# Reading an antibody interface on an XRE-family regulator

The target is a DNA-binding transcriptional regulator from Lachnospiraceae with an XRE-family helix-turn-helix domain.

Target sequence: MDIFEVFVDMQATGDKIKQLRKQNHYKVFDLANALGLESEQAIYKWQRGQCLPNADNLVRLSILFGCHIDDILVHNMTAGEDESPLLPLCA

Starting antibody Fv: VH: QVQLVESGAEVKKPGSSVKVSCKASGGTFSRLIFSWVRQAPGQGPEWMGGILRLLDMTKYAPKFQGRVTITADDFAGTVYMELSSLRSEDTAMYYCAKLLNKYGRRGLDVWGKGTTVTVSS VL: QSVLTQPPSVSAAPGQKVTISCSGSSSDDDGGGFSWYQQLPGTAPKLLIYDYNQRLSGIPDRFSGSKSGTSATLGITGLQTGDEADYYCGTDVDAITLEQVFGGGTKLTVL

A model of the two together, with the target as the first chain:
Amino acid sequence: MDIFEVFVDMQATGDKIKQLRKQNHYKVFDLANALGLESEQAIYKWQRGQCLPNADNLVRLSILFGCHIDDILVHNMTAGEDESPLLPLCA
Amino acid sequence: QVQLVESGAEVKKPGSSVKVSCKASGGTFSRLIFSWVRQAPGQGPEWMGGILRLLDMTKYAPKFQGRVTITADDFAGTVYMELSSLRSEDTAMYYCAKLLNKYGRRGLDVWGKGTTVTVSS
Amino acid sequence: QSVLTQPPSVSAAPGQKVTISCSGSSSDDDGGGFSWYQQLPGTAPKLLIYDYNQRLSGIPDRFSGSKSGTSATLGITGLQTGDEADYYCGTDVDAITLEQVFGGGTKLTVL
Repeated sequence: MDIFEVFVDMQATGDKIKQLRKQNHYKVFDLANALGLESEQAIYKWQRGQCLPNADNLVRLSILFGCHIDDILVHNMTAGEDESPLLPLCA
Repeated sequence: QVQLVESGAEVKKPGSSVKVSCKASGGTFSRLIFSWVRQAPGQGPEWMGGILRLLDMTKYAPKFQGRVTITADDFAGTVYMELSSLRSEDTAMYYCAKLLNKYGRRGLDVWGKGTTVTVSS
Repeated sequence: QSVLTQPPSVSAAPGQKVTISCSGSSSDDDGGGFSWYQQLPGTAPKLLIYDYNQRLSGIPDRFSGSKSGTSATLGITGLQTGDEADYYCGTDVDAITLEQVFGGGTKLTVL
């Protein structure tokens, strides 16, 4: 039996975060403030797919966006590939 | 679905305080966003404040700032609104309501039946 | 400083159409949505429409909402005697500000 590998699609997740933010009409500045972030840069990094929100911020985003964490994270499943990337996290 | 039930009607004297509870059932309590809204006889609804417990966010309408306190007890699944220094003008129906859980713009989709607070000597 | 102004009353015969307006006096230019609520006598408000024109599930399509400039409009076609109620507009809520503003209400009378 082949092992299935499940990856968070970083770019698709970033695109989803941007979509959800715009659907809720949050400016990046206001969202950063609500999350207690030091600057807007973490949000831009998430939206560009450079890194994922940490677990605490995924929970906070799910509530601010009115959805579940599974609606934010976009995943792919592939069979038996040997180059699973480590997923960088940021704020 | 989510249901909201406020505590029973109260009659209070001027200068006293009232604390109304709102028991939520259904859904995940900590993810719900609550508003307290009152409605004086013959008037429209008036937003008093709201709470999102999980993010420790509580907001009050400027008219009630300093007199209203909104709190929540996650284990009891209950939100509270306490209004102090009561006056006859505070006689109204008091509602708890929750925010619609959908992407985009939202309204208050579930309301309790309301509870009457009467302030008289 | 948001104030939502509604006409105090409207009336029409059964089967006709009526519209109820809601105008803001604030400088809310970020496109905050509007909601419409129906309040039957002795009951809590019931959400009909949010985000200007989104009907809540279970609301008949003879209830509609629209936007014109800084005003929102509730339309009710095929009026029924059971539609006689108070109708309120309100600003939609987001999870960051939590603030809401309601209009003073419009009493709909069906002849």

The site spans helical target residues, including N24, I63 and L64, and loop residues such as Y26 and C67. Numbering runs sequentially along each chain. All structures and binding changes here are computed, not measured. Each variant is compared with its parent, the best design so far.

## Around target I63 and N24

Problem: Heavy L52, in CDR-H2, rests against target I63. Is the L52F variant predicted to outperform the parent?

Solution: No, it underperforms, and cannot be placed reliably on the target. Phenylalanine is also hydrophobic, but its ring may be too bulky here.

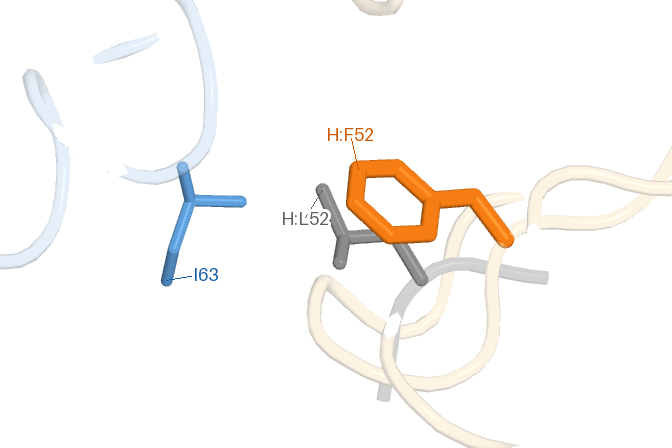
Heavy L52F beside target I63, with the old side chain gray, the new one orange and target residues blue. Each close-up shows one of several predicted models, with close polar atoms joined by dashes; the text goes by what most predictions agree on, which may be fewer bonds.

Problem: Heavy R106, in CDR-H3, hydrogen-bonds to target N24 and the L64 backbone. Light D94, in CDR-L3, lies against target Y26. Could heavy R106P with light D94K cost the binder some grip?

Solution: No, the predicted grip stays about the same, and the parent stands. P106 makes no lasting contact, while K94 still meets Y26. Light A95 loses its backbone hydrogen bond to Y26, but light I96 gains contact with target D30, perhaps offsetting the losses.

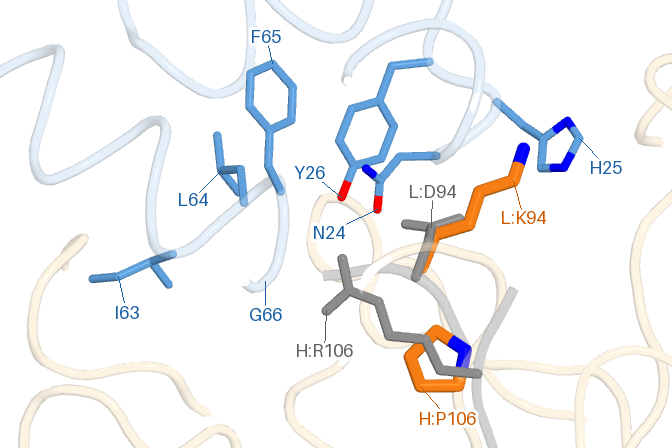
Heavy R106P and light D94K with target N24, Y26 and L64.

Problem: Heavy L52 contacts target I63, and heavy N101, in CDR-H3, grazes target G66 and C67. Rate L52G with N101T as positive, negative or null for affinity.

Solution: Negative, most likely, and the pose is uncertain. Glycine removes the side chain that meets I63, but this pair cannot apportion blame.

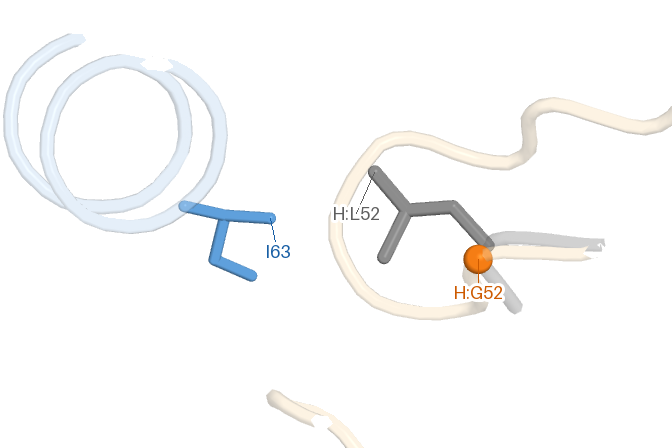
Heavy L52G overlaid on the parent's pose, near target I63.

Problem: Heavy L52T puts a smaller, partly polar residue against target I63. Is this variant predicted to outperform the parent?

Solution: No, they perform alike, so leucine stays. T52 only brushes I63, while light I96 gains contact with target L64. Threonine may fill just enough space.

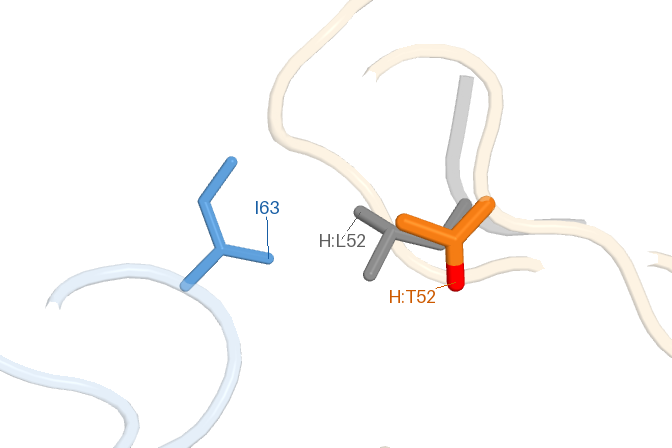
Heavy L52T beside target I63.

Problem: Could heavy L52G alone, removing the side chain beside target I63, cost some grip?

Solution: Yes, the predicted grip loosens, and no dependable pose emerges. The loss therefore does not require N101T. Position 52 seems to need a side chain of moderate size.

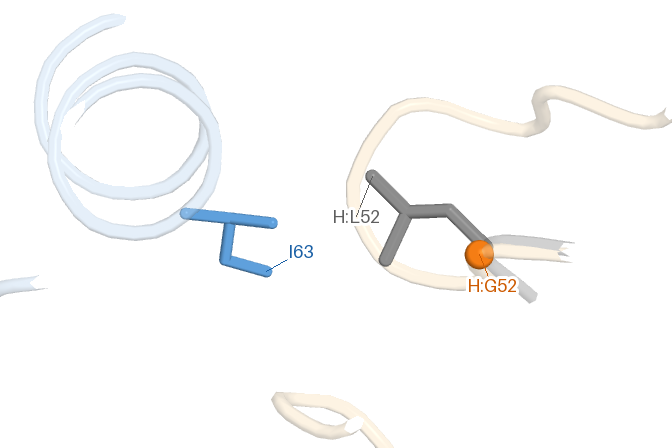
Heavy L52G alone, overlaid on the parent's pose beside target I63.

## Along target N24 to Y26 and the neighbouring helices

Problem: Heavy R106 bonds to target N24 and L64. Light A95 touches L64 and hydrogen-bonds through its backbone to target Y26. Rate heavy R106L with light A95P for affinity.

Solution: Negative, most likely, with the placement unresolved. Leucine cannot reproduce arginine's hydrogen bonds and proline constrains the backbone, but either mutation could be responsible.

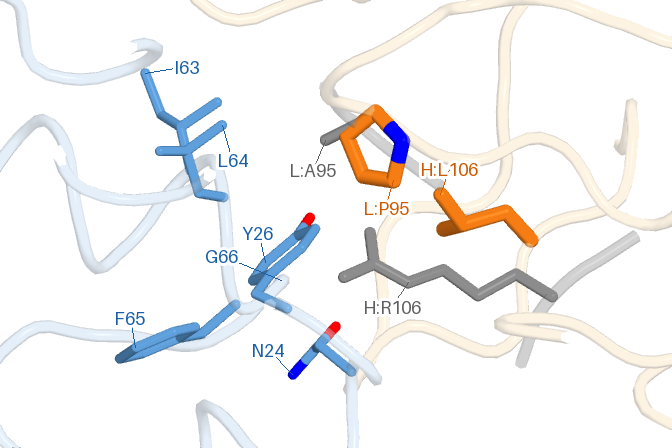
Heavy R106L and light A95P with target N24, Y26 and L64.

Problem: Heavy G104 skims target Q23 and N24, near the hydrogen bonds of heavy R106. Is the G104S, R106P variant predicted to outperform the parent?

Solution: No, it underperforms and has no reliable pose. R106P was tolerated alongside light D94K, so suspicion falls on G104S or the combination. CDR-H3 may need glycine's flexibility.

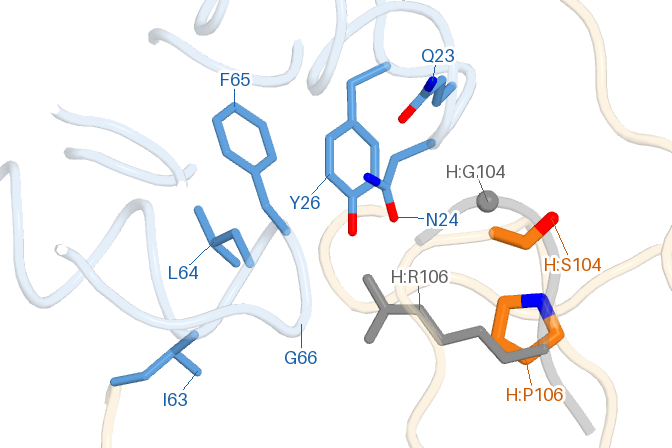
Heavy G104S and R106P with target Q23, N24 and L64.

Problem: Heavy M57, in CDR-H2, has no lasting target contact. Heavy R105 leans on target H25 and hydrogen-bonds to it. Could M57I with R105K cost some grip?

Solution: No, the predicted grip tightens greatly, and this becomes the parent. I57 just reaches target A34, while K105 no longer holds H25. These contacts do not explain the gain, and neither mutation can take sole credit.

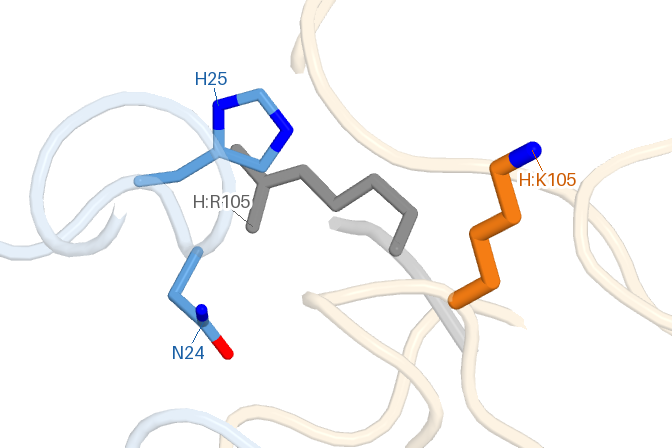
Heavy R105K with target N24 and H25.

Problem: Heavy L55, in CDR-H2, sits against target R60 and L64. Heavy R106 now lies along target N24, with hydrogen bonds that include its backbone. Rate L55Y with R106H for affinity.

Solution: Strongly negative, most likely, and the pose is doubtful. Tyrosine may crowd the helix, or histidine may fall short of N24.

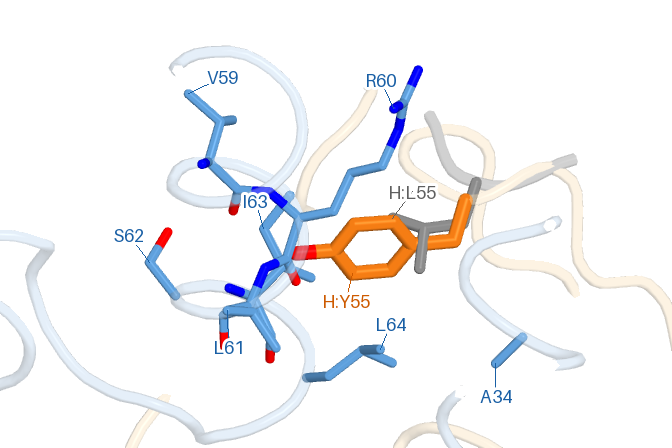
Heavy L55Y overlaid on the parent's pose, near target R60, I63 and L64.

Problem: Heavy I33, in CDR-H1, lightly contacts target I63. Is the I33L variant predicted to outperform the parent?

Solution: No, it underperforms by a wide margin, with no settled placement. So faint a contact hardly explains this. Isoleucine branches closer to the backbone than leucine does, which may help shape the binding surface.

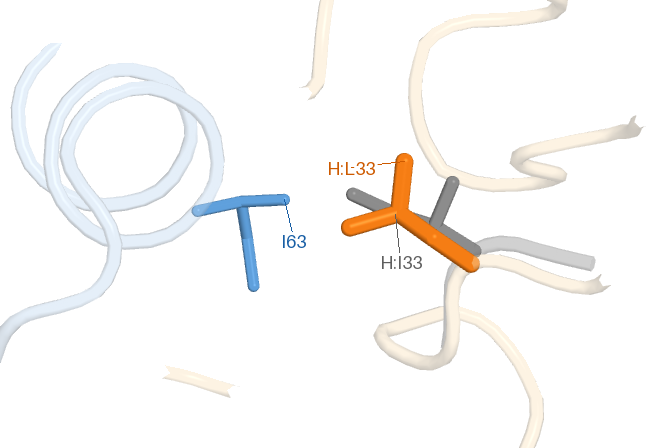
Heavy I33L beside target I63.

Problem: Heavy N101 now hydrogen-bonds to target N24 and the L64 backbone, and touches G66. Light I96 nestles against target Y26 and A34. Could heavy N101S with light I96F cost some grip?

Solution: Yes, the predicted grip loosens sharply, and the pose is unclear. Serine may be too short to bridge both partners, or phenylalanine too large for its niche.

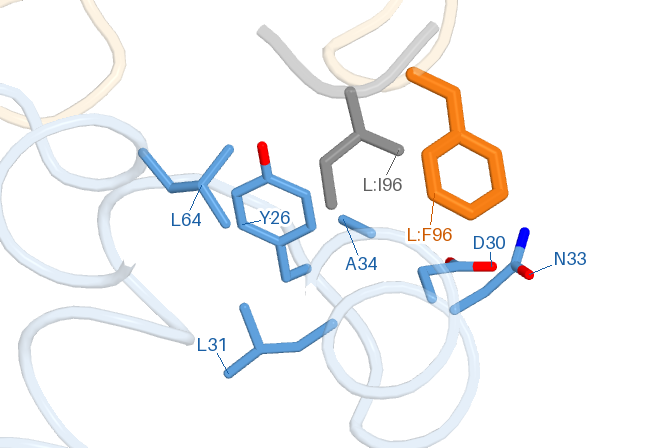
Light I96F with target Y26, L31 and A34.

Problem: Heavy L52 still meets target I63, and heavy R106 bonds to target N24. Rate L52R with R106K for affinity.

Solution: Strongly negative, most likely, without a trustworthy pose. Arginine brings bulk and charge to a hydrophobic contact, while lysine lacks arginine's spread of hydrogen-bond donors. Either could matter.

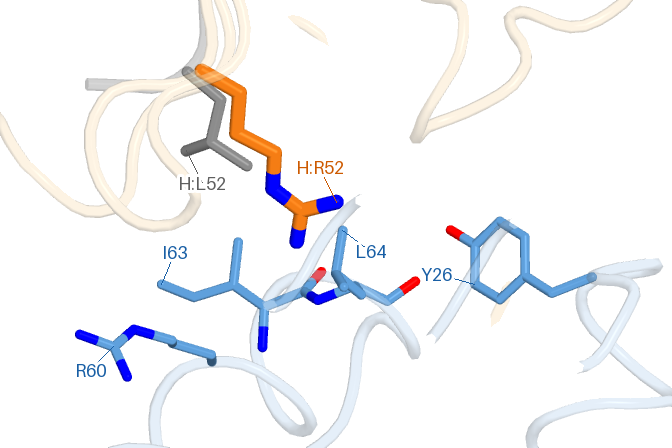
Heavy L52R overlaid on the parent's pose, near target R60, I63 and L64.

## Beside target Y26 and G66

Problem: Light A95 now only grazes target Y26 and L64. Is the A95P variant predicted to outperform the parent?

Solution: Yes, it outperforms and becomes the parent. P95 settles against Y26, and heavy R106 gains a hydrogen bond to that tyrosine. Proline's ring plausibly suits the aromatic surface and steadies CDR-L3. Its earlier setback may reflect R106L or the different parent.

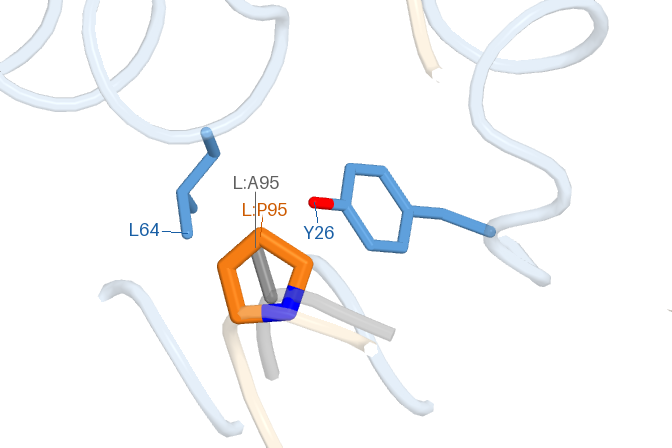
Light A95P with target Y26 and L64.

Problem: Heavy R53, in CDR-H2, makes no lasting target contact, and heavy K102, in CDR-H3, brushes target G66. Could R53P with K102H cost some grip?

Solution: No, the predicted grip tightens, and both are carried forward. Their contacts are unchanged and offer no explanation. A stiffer CDR-H2 or less positive charge might help.

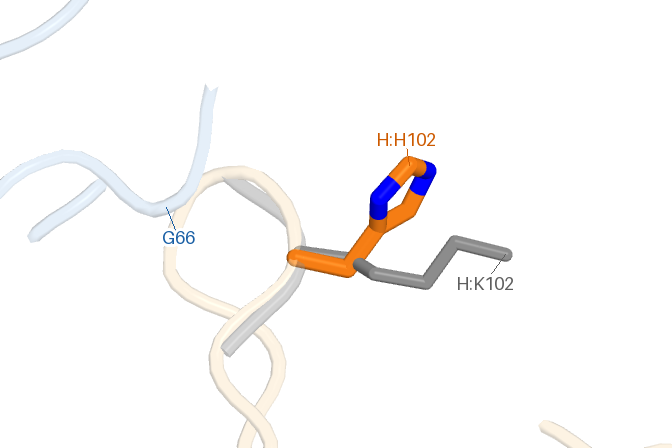
Heavy K102H beside target G66.

Problem: Heavy F34, in CDR-H1, has no stable target contact. Heavy Y103 lies against target L20, C67 and D71, hydrogen-bonds to D71, and makes backbone bonds with F65 and G66. Rate F34L with Y103N for affinity.

Solution: Negative, most likely, so the parent stands. L34 stays off the target, and N103 keeps only the backbone bonds. Light G32 gains a backbone bond to target H25, but heavy R106 loses its bond to Y26. Losing the tyrosine ring is a plausible cause, though F34L may contribute.

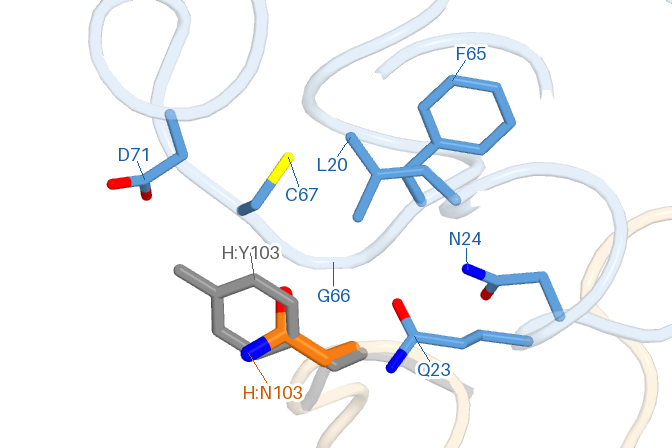
Heavy Y103N with target L20, F65, G66, C67 and D71.

## The whole interface

The best design carries heavy R53P, M57I, K102H and R105K, plus light A95P. It is predicted to bind far better than the start, with a confidently modelled interface.

Final sequence: VH: QVQLVESGAEVKKPGSSVKVSCKASGGTFSRLIFSWVRQAPGQGPEWMGGILPLLDITKYAPKFQGRVTITADDFAGTVYMELSSLRSEDTAMYYCAKLLNHYGKRGLDVWGKGTTVTVSS VL: QSVLTQPPSVSAAPGQKVTISCSGSSSDDDGGGFSWYQQLPGTAPKLLIYDYNQRLSGIPDRFSGSKSGTSATLGITGLQTGDEADYYCGTDVDPITLEQVFGGGTKLTVL

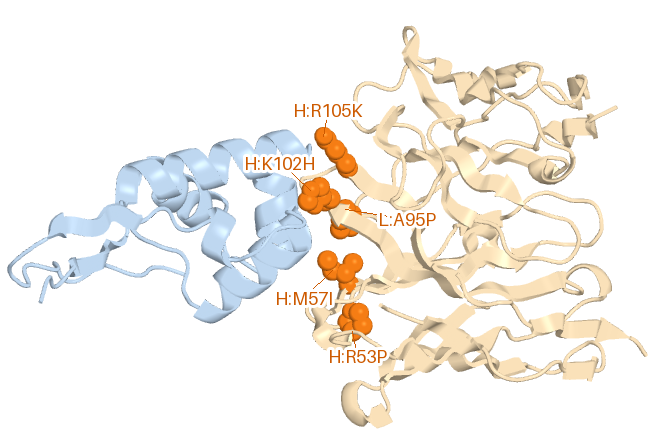
The final complex, with the target pale blue, the binder pale orange and side chains that differ from the start as orange spheres.

Around target I63 and L64, the predictions favor aliphatic side chains: heavy I33, L52, L54 and L55. Heavy R31 adds hydrogen bonds to target S62 and the C67 backbone. Avoid leucine at heavy 33 and glycine or phenylalanine at heavy 52, where threonine is tolerated.

At target N24, they favor hydrogen bonds from heavy N101, R106 and the G104 backbone, with the heavy Y103 ring covering target L20, C67 and D71. These positions were only changed in pairs, so their individual worth is less certain.

At target Y26, they favor the compact nonpolar side chains of light P95 and I96. Be wary of aromatic rings at light 96 or heavy 55 and of charge at heavy 52, each of which appeared in a pair predicted to bind much worse.